Side-chain changes in a minibinder against a Bacillaceae abasic site processing protein

The target is an abasic site processing protein from Bacillaceae.

Target sequence: MCGRFTLTADAEQLMALFQLSFFPEEYVPRFNISPSQQVLSAVKAAEGYKAGYLKWGLVPFWVKDAKKWKPLINARAESLEEKASFKHLLDKRRCIIFADGYYEWKEKGGKKRPYRIVKQDGKPFAFAGLWDKNDGEAGGLPTCTIITVPANGELGEIHDRMPAIFTVREEIAAWLDKSKPFPEVRPLLKTAPENLFYAYEVSPAVNSPKNESEACIRPAEEE

Starting 65-residue minibinder: DRLRREIRRIRRLMRKYGPNKRVRRLIKRLYRRSSRRGRRRIFRFFRRVNPPFFAGIAFELIAEE

Backbone model:
Amino acid sequence: MCGRFTLTADAEQLMALFQLSFFPEEYVPRFNISPSQQVLSAVKAAEGYKAGYLKWGLVPFWVKDAKKWKPLINARAESLEEKASFKHLLDKRRCIIFADGYYEWKEKGGKKRPYRIVKQDGKPFAFAGLWDKNDGEAGGLPTCTIITVPANGELGEIHDRMPAIFTVREEIAAWLDKSKPFPEVRPLLKTAPENLFYAYEVSPAVNSPKNESEACIRPAEEE
Amino acid sequence: DRLRREIRRIRRLMRKYGPNKRVRRLIKRLYRRSSRRGRRRIFRFFRRVNPPFFAGIAFELIAEE
Repeated sequence: MCGRFTLTADAEQLMALFQLSFFPEEYVPRFNISPSQQVLSAVKAAEGYKAGYLKWGLVPFWVKDAKKWKPLINARAESLEEKASFKHLLDKRRCIIFADGYYEWKEKGGKKRPYRIVKQDGKPFAFAGLWDKNDGEAGGLPTCTIITVPANGELGEIHDRMPAIFTVREEIAAWLDKSKPFPEVRPLLKTAPENLFYAYEVSPAVNSPKNESEACIRPAEEE
Repeated sequence: DRLRREIRRIRRLMRKYGPNKRVRRLIKRLYRRSSRRGRRRIFRFFRRVNPPFFAGIAFELIAEE
């Protein structure tokens, strides 16, 4: 389950790579992004692609008591159209969520060991996401979920799910295009090809969600 | 000026009653009526006052464009 990730790139790199026309001034790189936190996201606006923050953990608009609702941090691509939490978002409330790596824990010798999964070239990429707004959630704060797909063979050795990832601007453009109905963009929600990403074991520093240091992304010592 | 007075009024309401639906609505309405320069002033001011609340409003305004 994708429940932790990184965005360590600086604002200039993100703006250039994703051709953003707006970027929040308060942005700082993060090494251990967790559920319930504000995550850097983007949508297509009238004047290009604009970045902003969504709270990670989707609360649908129709939920009556947000305090009793379990926020949805992931949404399975295979069932989006059947799920009451997601189906109303598919045409008009798509977003991307920026990342340059994500964490998964693999069981090994009775212990769960953290791995960080990154592109081969180390560059940022985007998760496919959906967003909604519920008036009862923190004064109407919008929330998001990350769409997941089955993992490829390589990453499936660590965990059987992975985020639906965009690494090409044309995919992002199509996903964020509100004139394209969901059936037209559904094929973009696919498992990443082999050899595009790799995983490495990281320090157990990441196990504490409160740890925001560069130690979280350091390779684990071999011994 | 008129923008400055509206910003101060909304700040007082938010401090007294907290970040609620009415405050959100007032900020969005003020933003929509304002020039590009005025919108920047609104963002700069409210970002400082309650960062998480304002981040959500900013995203909504962007997404509605």

All structures here are computed, and every effect on binding is a prediction drawn from them rather than a measurement.

1. A63Q enlarges an alanine in the binder's fourth helix that rests against target W131 and makes a backbone hydrogen bond to target K178. When it is introduced into the working design, at this point the starting sequence, predicted binding is greatly weakened. The variant cannot be placed reliably on the target, perhaps because the space beside W131 admits a methyl group but not a longer, polar side chain. A63 stays.

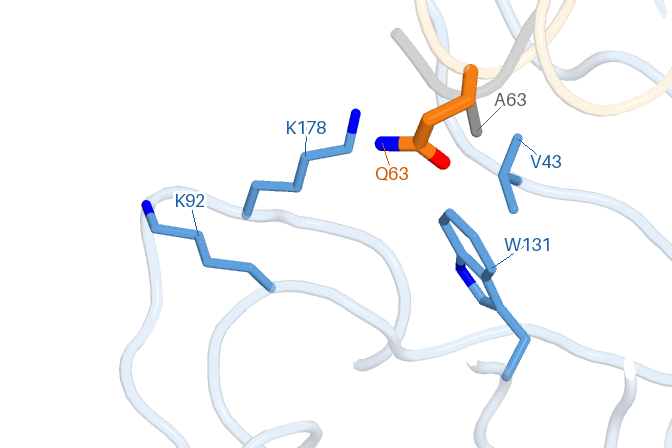
A63Q near target V43, K92, W131 and K178, with the old side chain gray, the new one orange and target residues blue. Dashes in these pictures mark polar contacts in a single prediction; the text counts only contacts that most of the models share.

2. R47W replaces a third-helix arginine that lies against target E25 and forms salt bridges with E25 and E26. For this variant, the predicted affinity holds steady. The tryptophan contacts target E26 and Y53, so its broad ring may make up for the lost charge pairing. The mutation is not adopted.

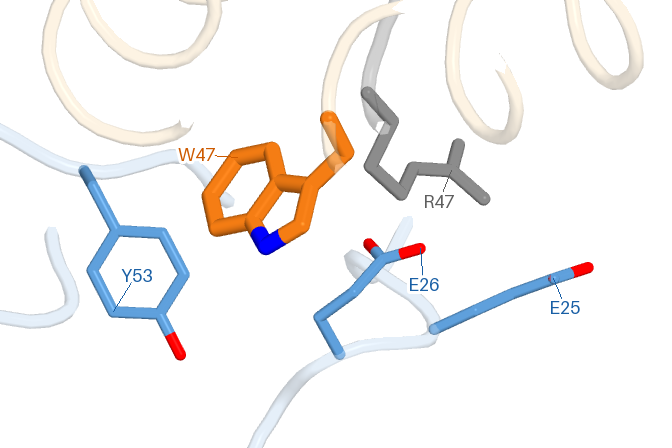
R47W with target E25, E26 and Y53.

3. R47Y puts tyrosine in place of the same arginine, the partner of target E25 and E26. Swap it in and the design is predicted to bind much as the working design does. The tyrosine touches target F22, P24 and E26, while binder R44 takes up a salt bridge with E25. Aromatic contact and a neighboring charge seem able to stand in for R47, but with no net gain the arginine remains.

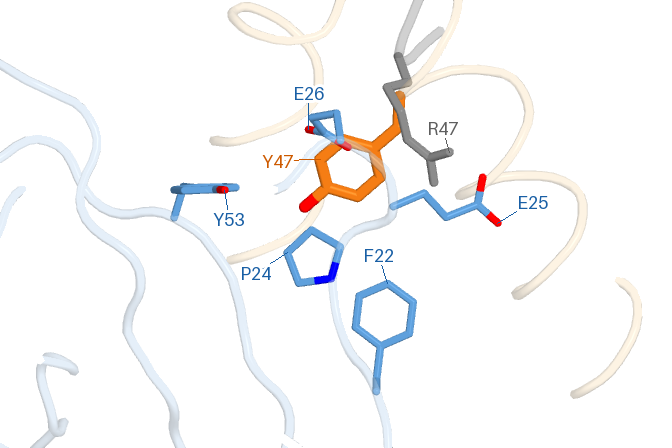
R47Y with target F22, P24, E25, E26 and Y53.

4. A55M lengthens a fourth-helix alanine that only grazes target Q38 and Y53. For the binder carrying it, the modeled association is favored over the working design. Methionine settles against both residues and also reaches target E26. Its flexible, nonpolar chain probably fills space that alanine leaves open beside the tyrosine ring. A55M joins the working design.

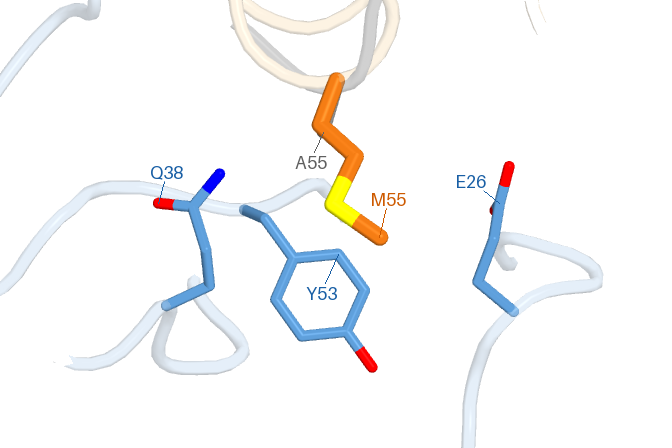
A55M with target E26, Q38 and Y53.

5. F43I alters a third-helix phenylalanine that touches target F22 in the starting model but has no consistent partner in the working design. The variant is predicted to bind less tightly. Isoleucine also lacks a lasting contact, so the interface does not explain the decline. The ring may support the binder's own fold better than a β-branched side chain does, and F43 is kept.

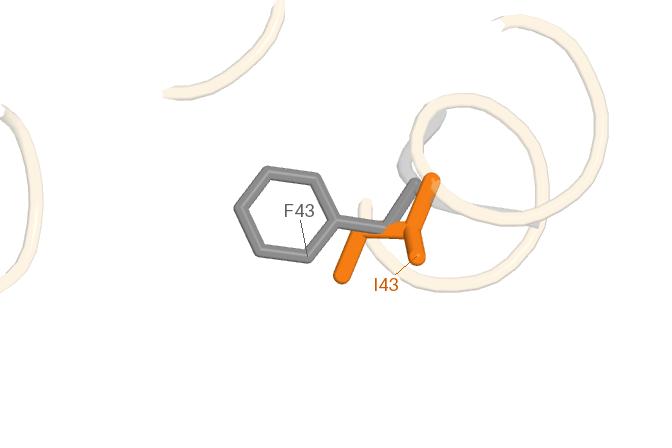
F43I, with no target residue near enough to be drawn.

6. R24Y replaces a second-helix arginine that forms a salt bridge with target D135 and a hydrogen bond to the backbone of target G140, while sitting near the like charge of target K133. With this mutation, predicted binding is sharply weakened. Tyrosine leans on K133 but makes neither polar interaction, and binder M55 loses touch with target Q38. The target loop appears to need a positive hydrogen-bond donor here, and the variant is set aside.

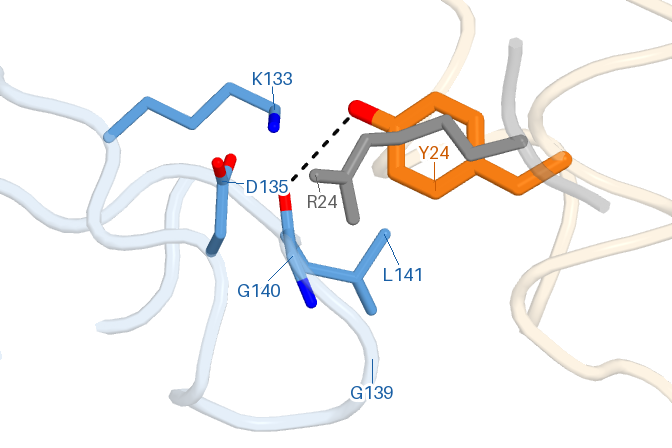
R24Y with target K133, D135, G139, G140 and L141.

7. R36P changes a third-helix arginine whose salt bridge to target E47, seen in the starting model, does not persist in the working design. The computed affinity holds about level. Proline makes no regular contact either. Although it often disrupts helices, it may be tolerated because this position lies near the start of one. R36 is left in place.

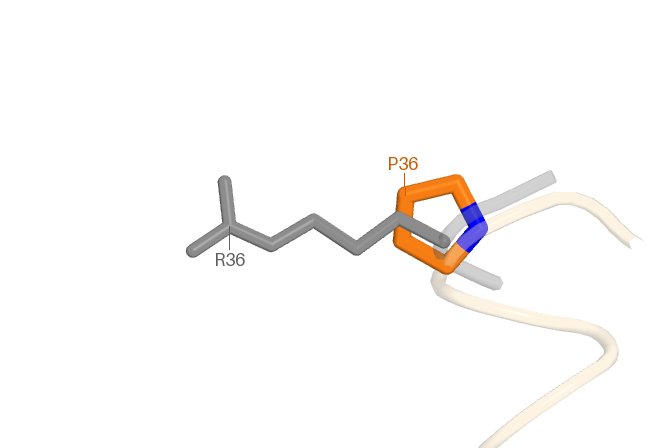
R36P, with no target residue within drawing range.

8. R24K exchanges the arginine that engages target D135 and G140, close to target K133, for lysine. Swap it in and the design ends up a much stronger binder by prediction. Lysine preserves the salt bridge and hydrogen bond without the close approach to K133. Elsewhere, binder E64 pairs with K133 and binder P52 gains a backbone hydrogen bond to target Q38, although binder E60 now sits near the like-charged D135. The smaller charged group plausibly satisfies the loop with less repulsion. R24K is carried forward alongside A55M.

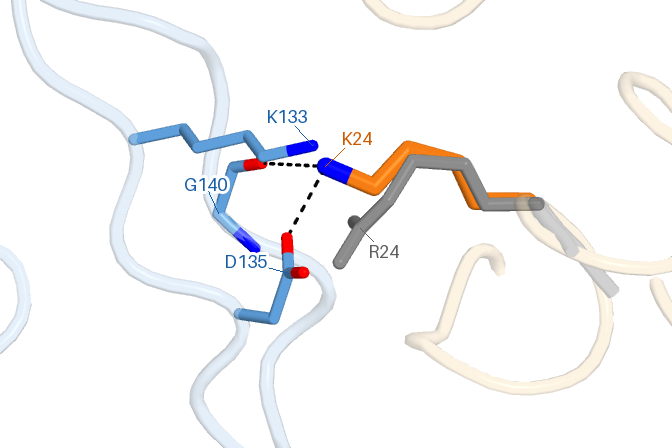
R24K with target K133, D135 and G140.

9. I62F enlarges a fourth-helix isoleucine that nestles against target F22 and K50. For the binder carrying it, association is predicted to be disfavored relative to the working design. Phenylalanine keeps the same partners, but other contacts shift: binder M55 leaves target Q38, and binder F59 trades target P142 for S41 and A42. The bulkier ring may nudge the helix out of its preferred seat. I62 is retained.

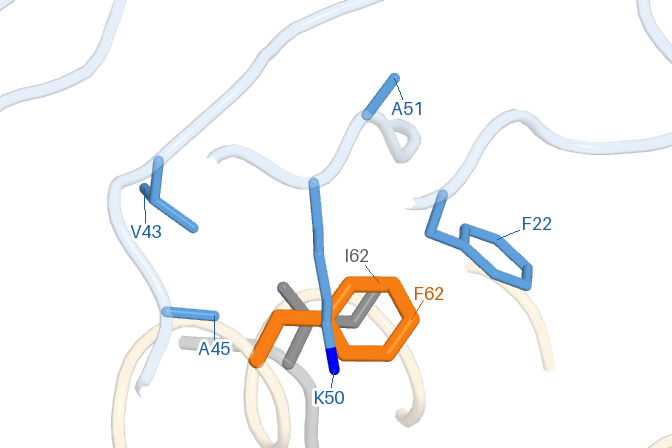
I62F with target F22, V43, A45, K50 and A51.

10. G56R adds a long, charged side chain where a fourth-helix glycine skims target Q38, Y53, L141 and P142. The resulting complex is predicted to hold together far less tightly. Arginine reaches target G139 and G140, donating a hydrogen bond to the G139 backbone, but the hydrogen bonds from binder K24 to G140 and binder P52 to Q38 disappear. It probably crowds the loop that K24 holds, whereas glycine allows a close approach. G56 stays.

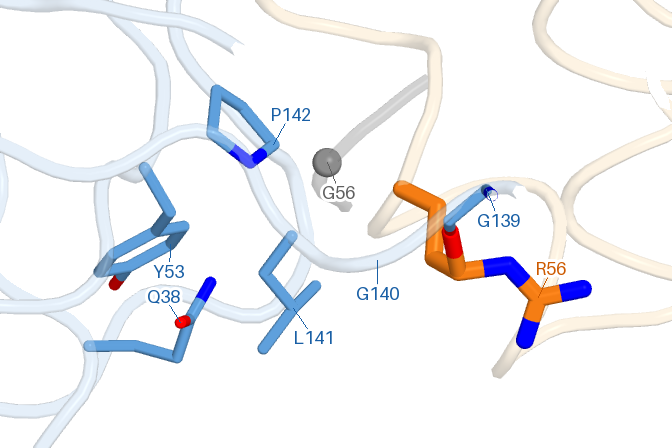
G56R with target Q38, Y53, G139, G140, L141 and P142.

11. I57F changes a fourth-helix isoleucine that has no sustained contact with the target. When it is introduced, modeled binding is markedly weakened. The phenylalanine finds no partner on the target either, yet binder P52 loses its hydrogen bond to Q38 and binder F59 slips off P142. The effect looks indirect, perhaps arising from altered packing within the binder. The mutation is dropped.

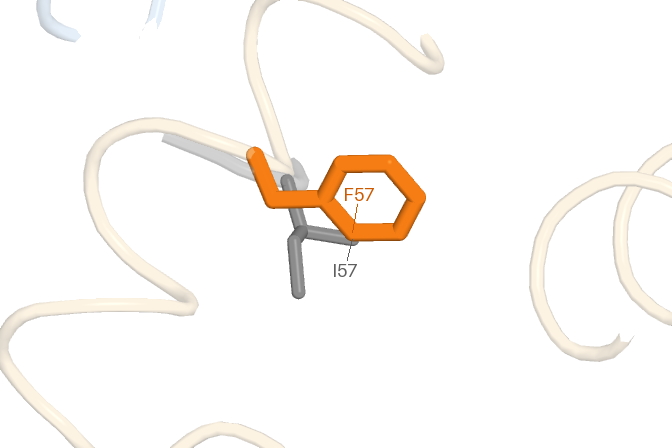
I57F, with no target residue close enough to show.

12. K24P replaces the lysine that bridges to target D135 and hydrogen-bonds to target G140. For this variant, the predicted affinity declines steeply. Proline does not engage the target, and the contacts of binder P52 with Q38 and binder E60 with P142 also vanish. Like tyrosine, it offers no positive charge, and it may additionally distort the second helix. K24 is kept.

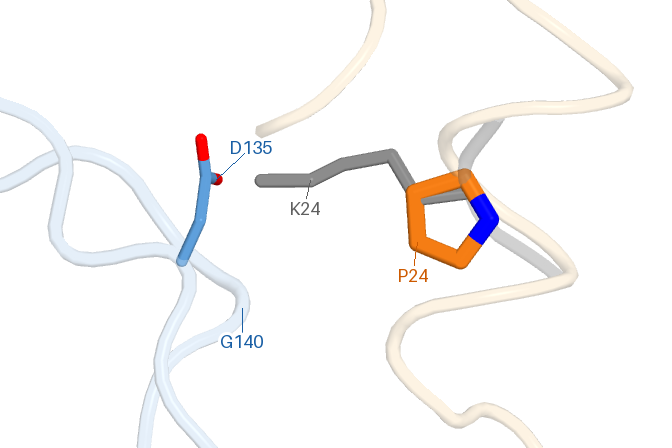
K24P with target D135 and G140.

13. E60L removes a fourth-helix glutamate that lies against target K133 and P142, forming a salt bridge with K133 despite the nearby negative charge of D135. Swap in leucine and the design becomes a far weaker predicted binder. Leucine still touches K133 and P142 and adds target W131, but the salt bridge is gone, as is the hydrogen bond from binder P52 to Q38. Pairing with K133 evidently matters more than extra nonpolar contact or relief from D135, so E60 remains.

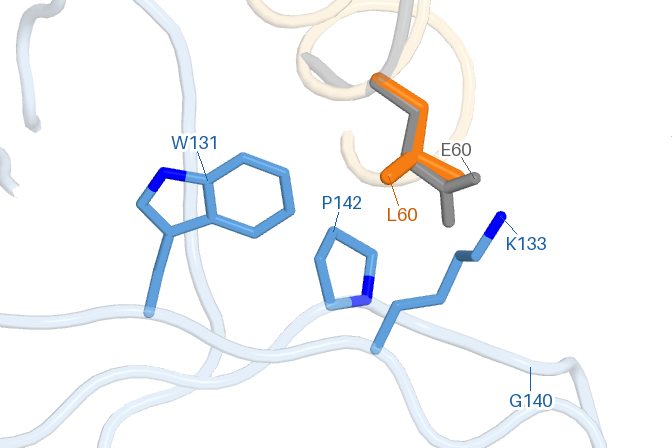
E60L with target W131, K133, G140 and P142.

14. F54S trims a fourth-helix phenylalanine that rests on target E26. For the binder carrying it, the computed association is on par with the working design. Serine makes no lasting contact, while binder R44 gains a salt bridge with target E25. The ring's contact with an acidic side chain seems either minor or readily offset. The working design is unchanged.

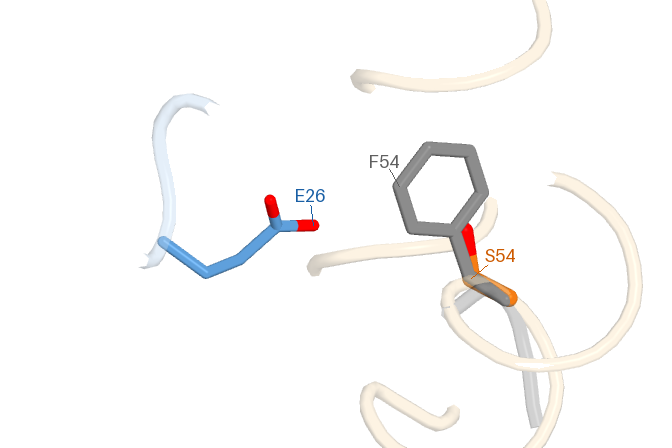
F54S with target E26.

15. F59I replaces a fourth-helix phenylalanine surrounded by target V43, G52, Y53, L54, W131 and P142. The variant is predicted to bind much less tightly than the working design, and modeling yields no dependable arrangement of the complex. Isoleucine is hydrophobic too, but is probably too short and branched to fill a site that suits a flat ring. F59 is retained.

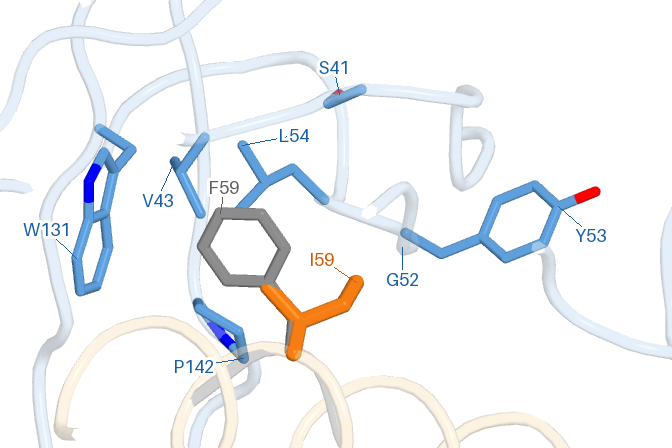
F59I laid onto the working design's pose, with target S41, V43, G52, Y53, L54, W131 and P142.

The best design overall is R24K/A55M. It is predicted to bind far better than the starting sequence, and its interface is modeled with confidence.

Final sequence: DRLRREIRRIRRLMRKYGPNKRVKRLIKRLYRRSSRRGRRRIFRFFRRVNPPFFMGIAFELIAEE

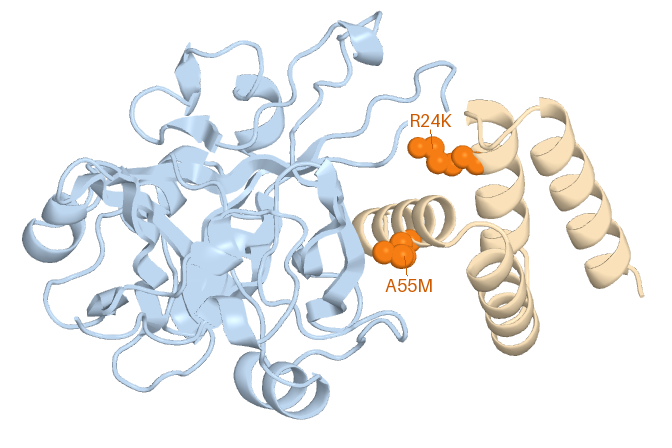
The whole final complex, with the target pale blue, the binder pale orange and the side chains that differ from the start as orange spheres.

The predictions favor a binder whose fourth helix fits closely against the target's strands. Binder F59 supplies an aromatic anchor among target V43, L54, W131 and P142. Around it, size appears decisive: methionine at 55 reaches target Q38 and Y53, isoleucine at 62 suits target F22 and K50 better than phenylalanine, and G56 and A63 are best left small, since the long polar replacements tried there are heavily penalized.

At the target loop running from K133 to G140, the models favor complementary charges. Binder position 24 calls for a positive side chain to meet D135 and the G140 backbone, with lysine well ahead of arginine, while position 60 calls for an acidic partner to K133. Tyrosine or proline at 24 and leucine at 60 are to be avoided.

The acidic edge at target E25 and E26 is more permissive, accepting arginine, tryptophan or tyrosine at binder position 47 and serine at 54, and position 36 tolerates even proline. Lack of target contact does not make a position free, however: the predictions favor keeping binder F43 and especially I57, possibly because they hold the binding residues in place.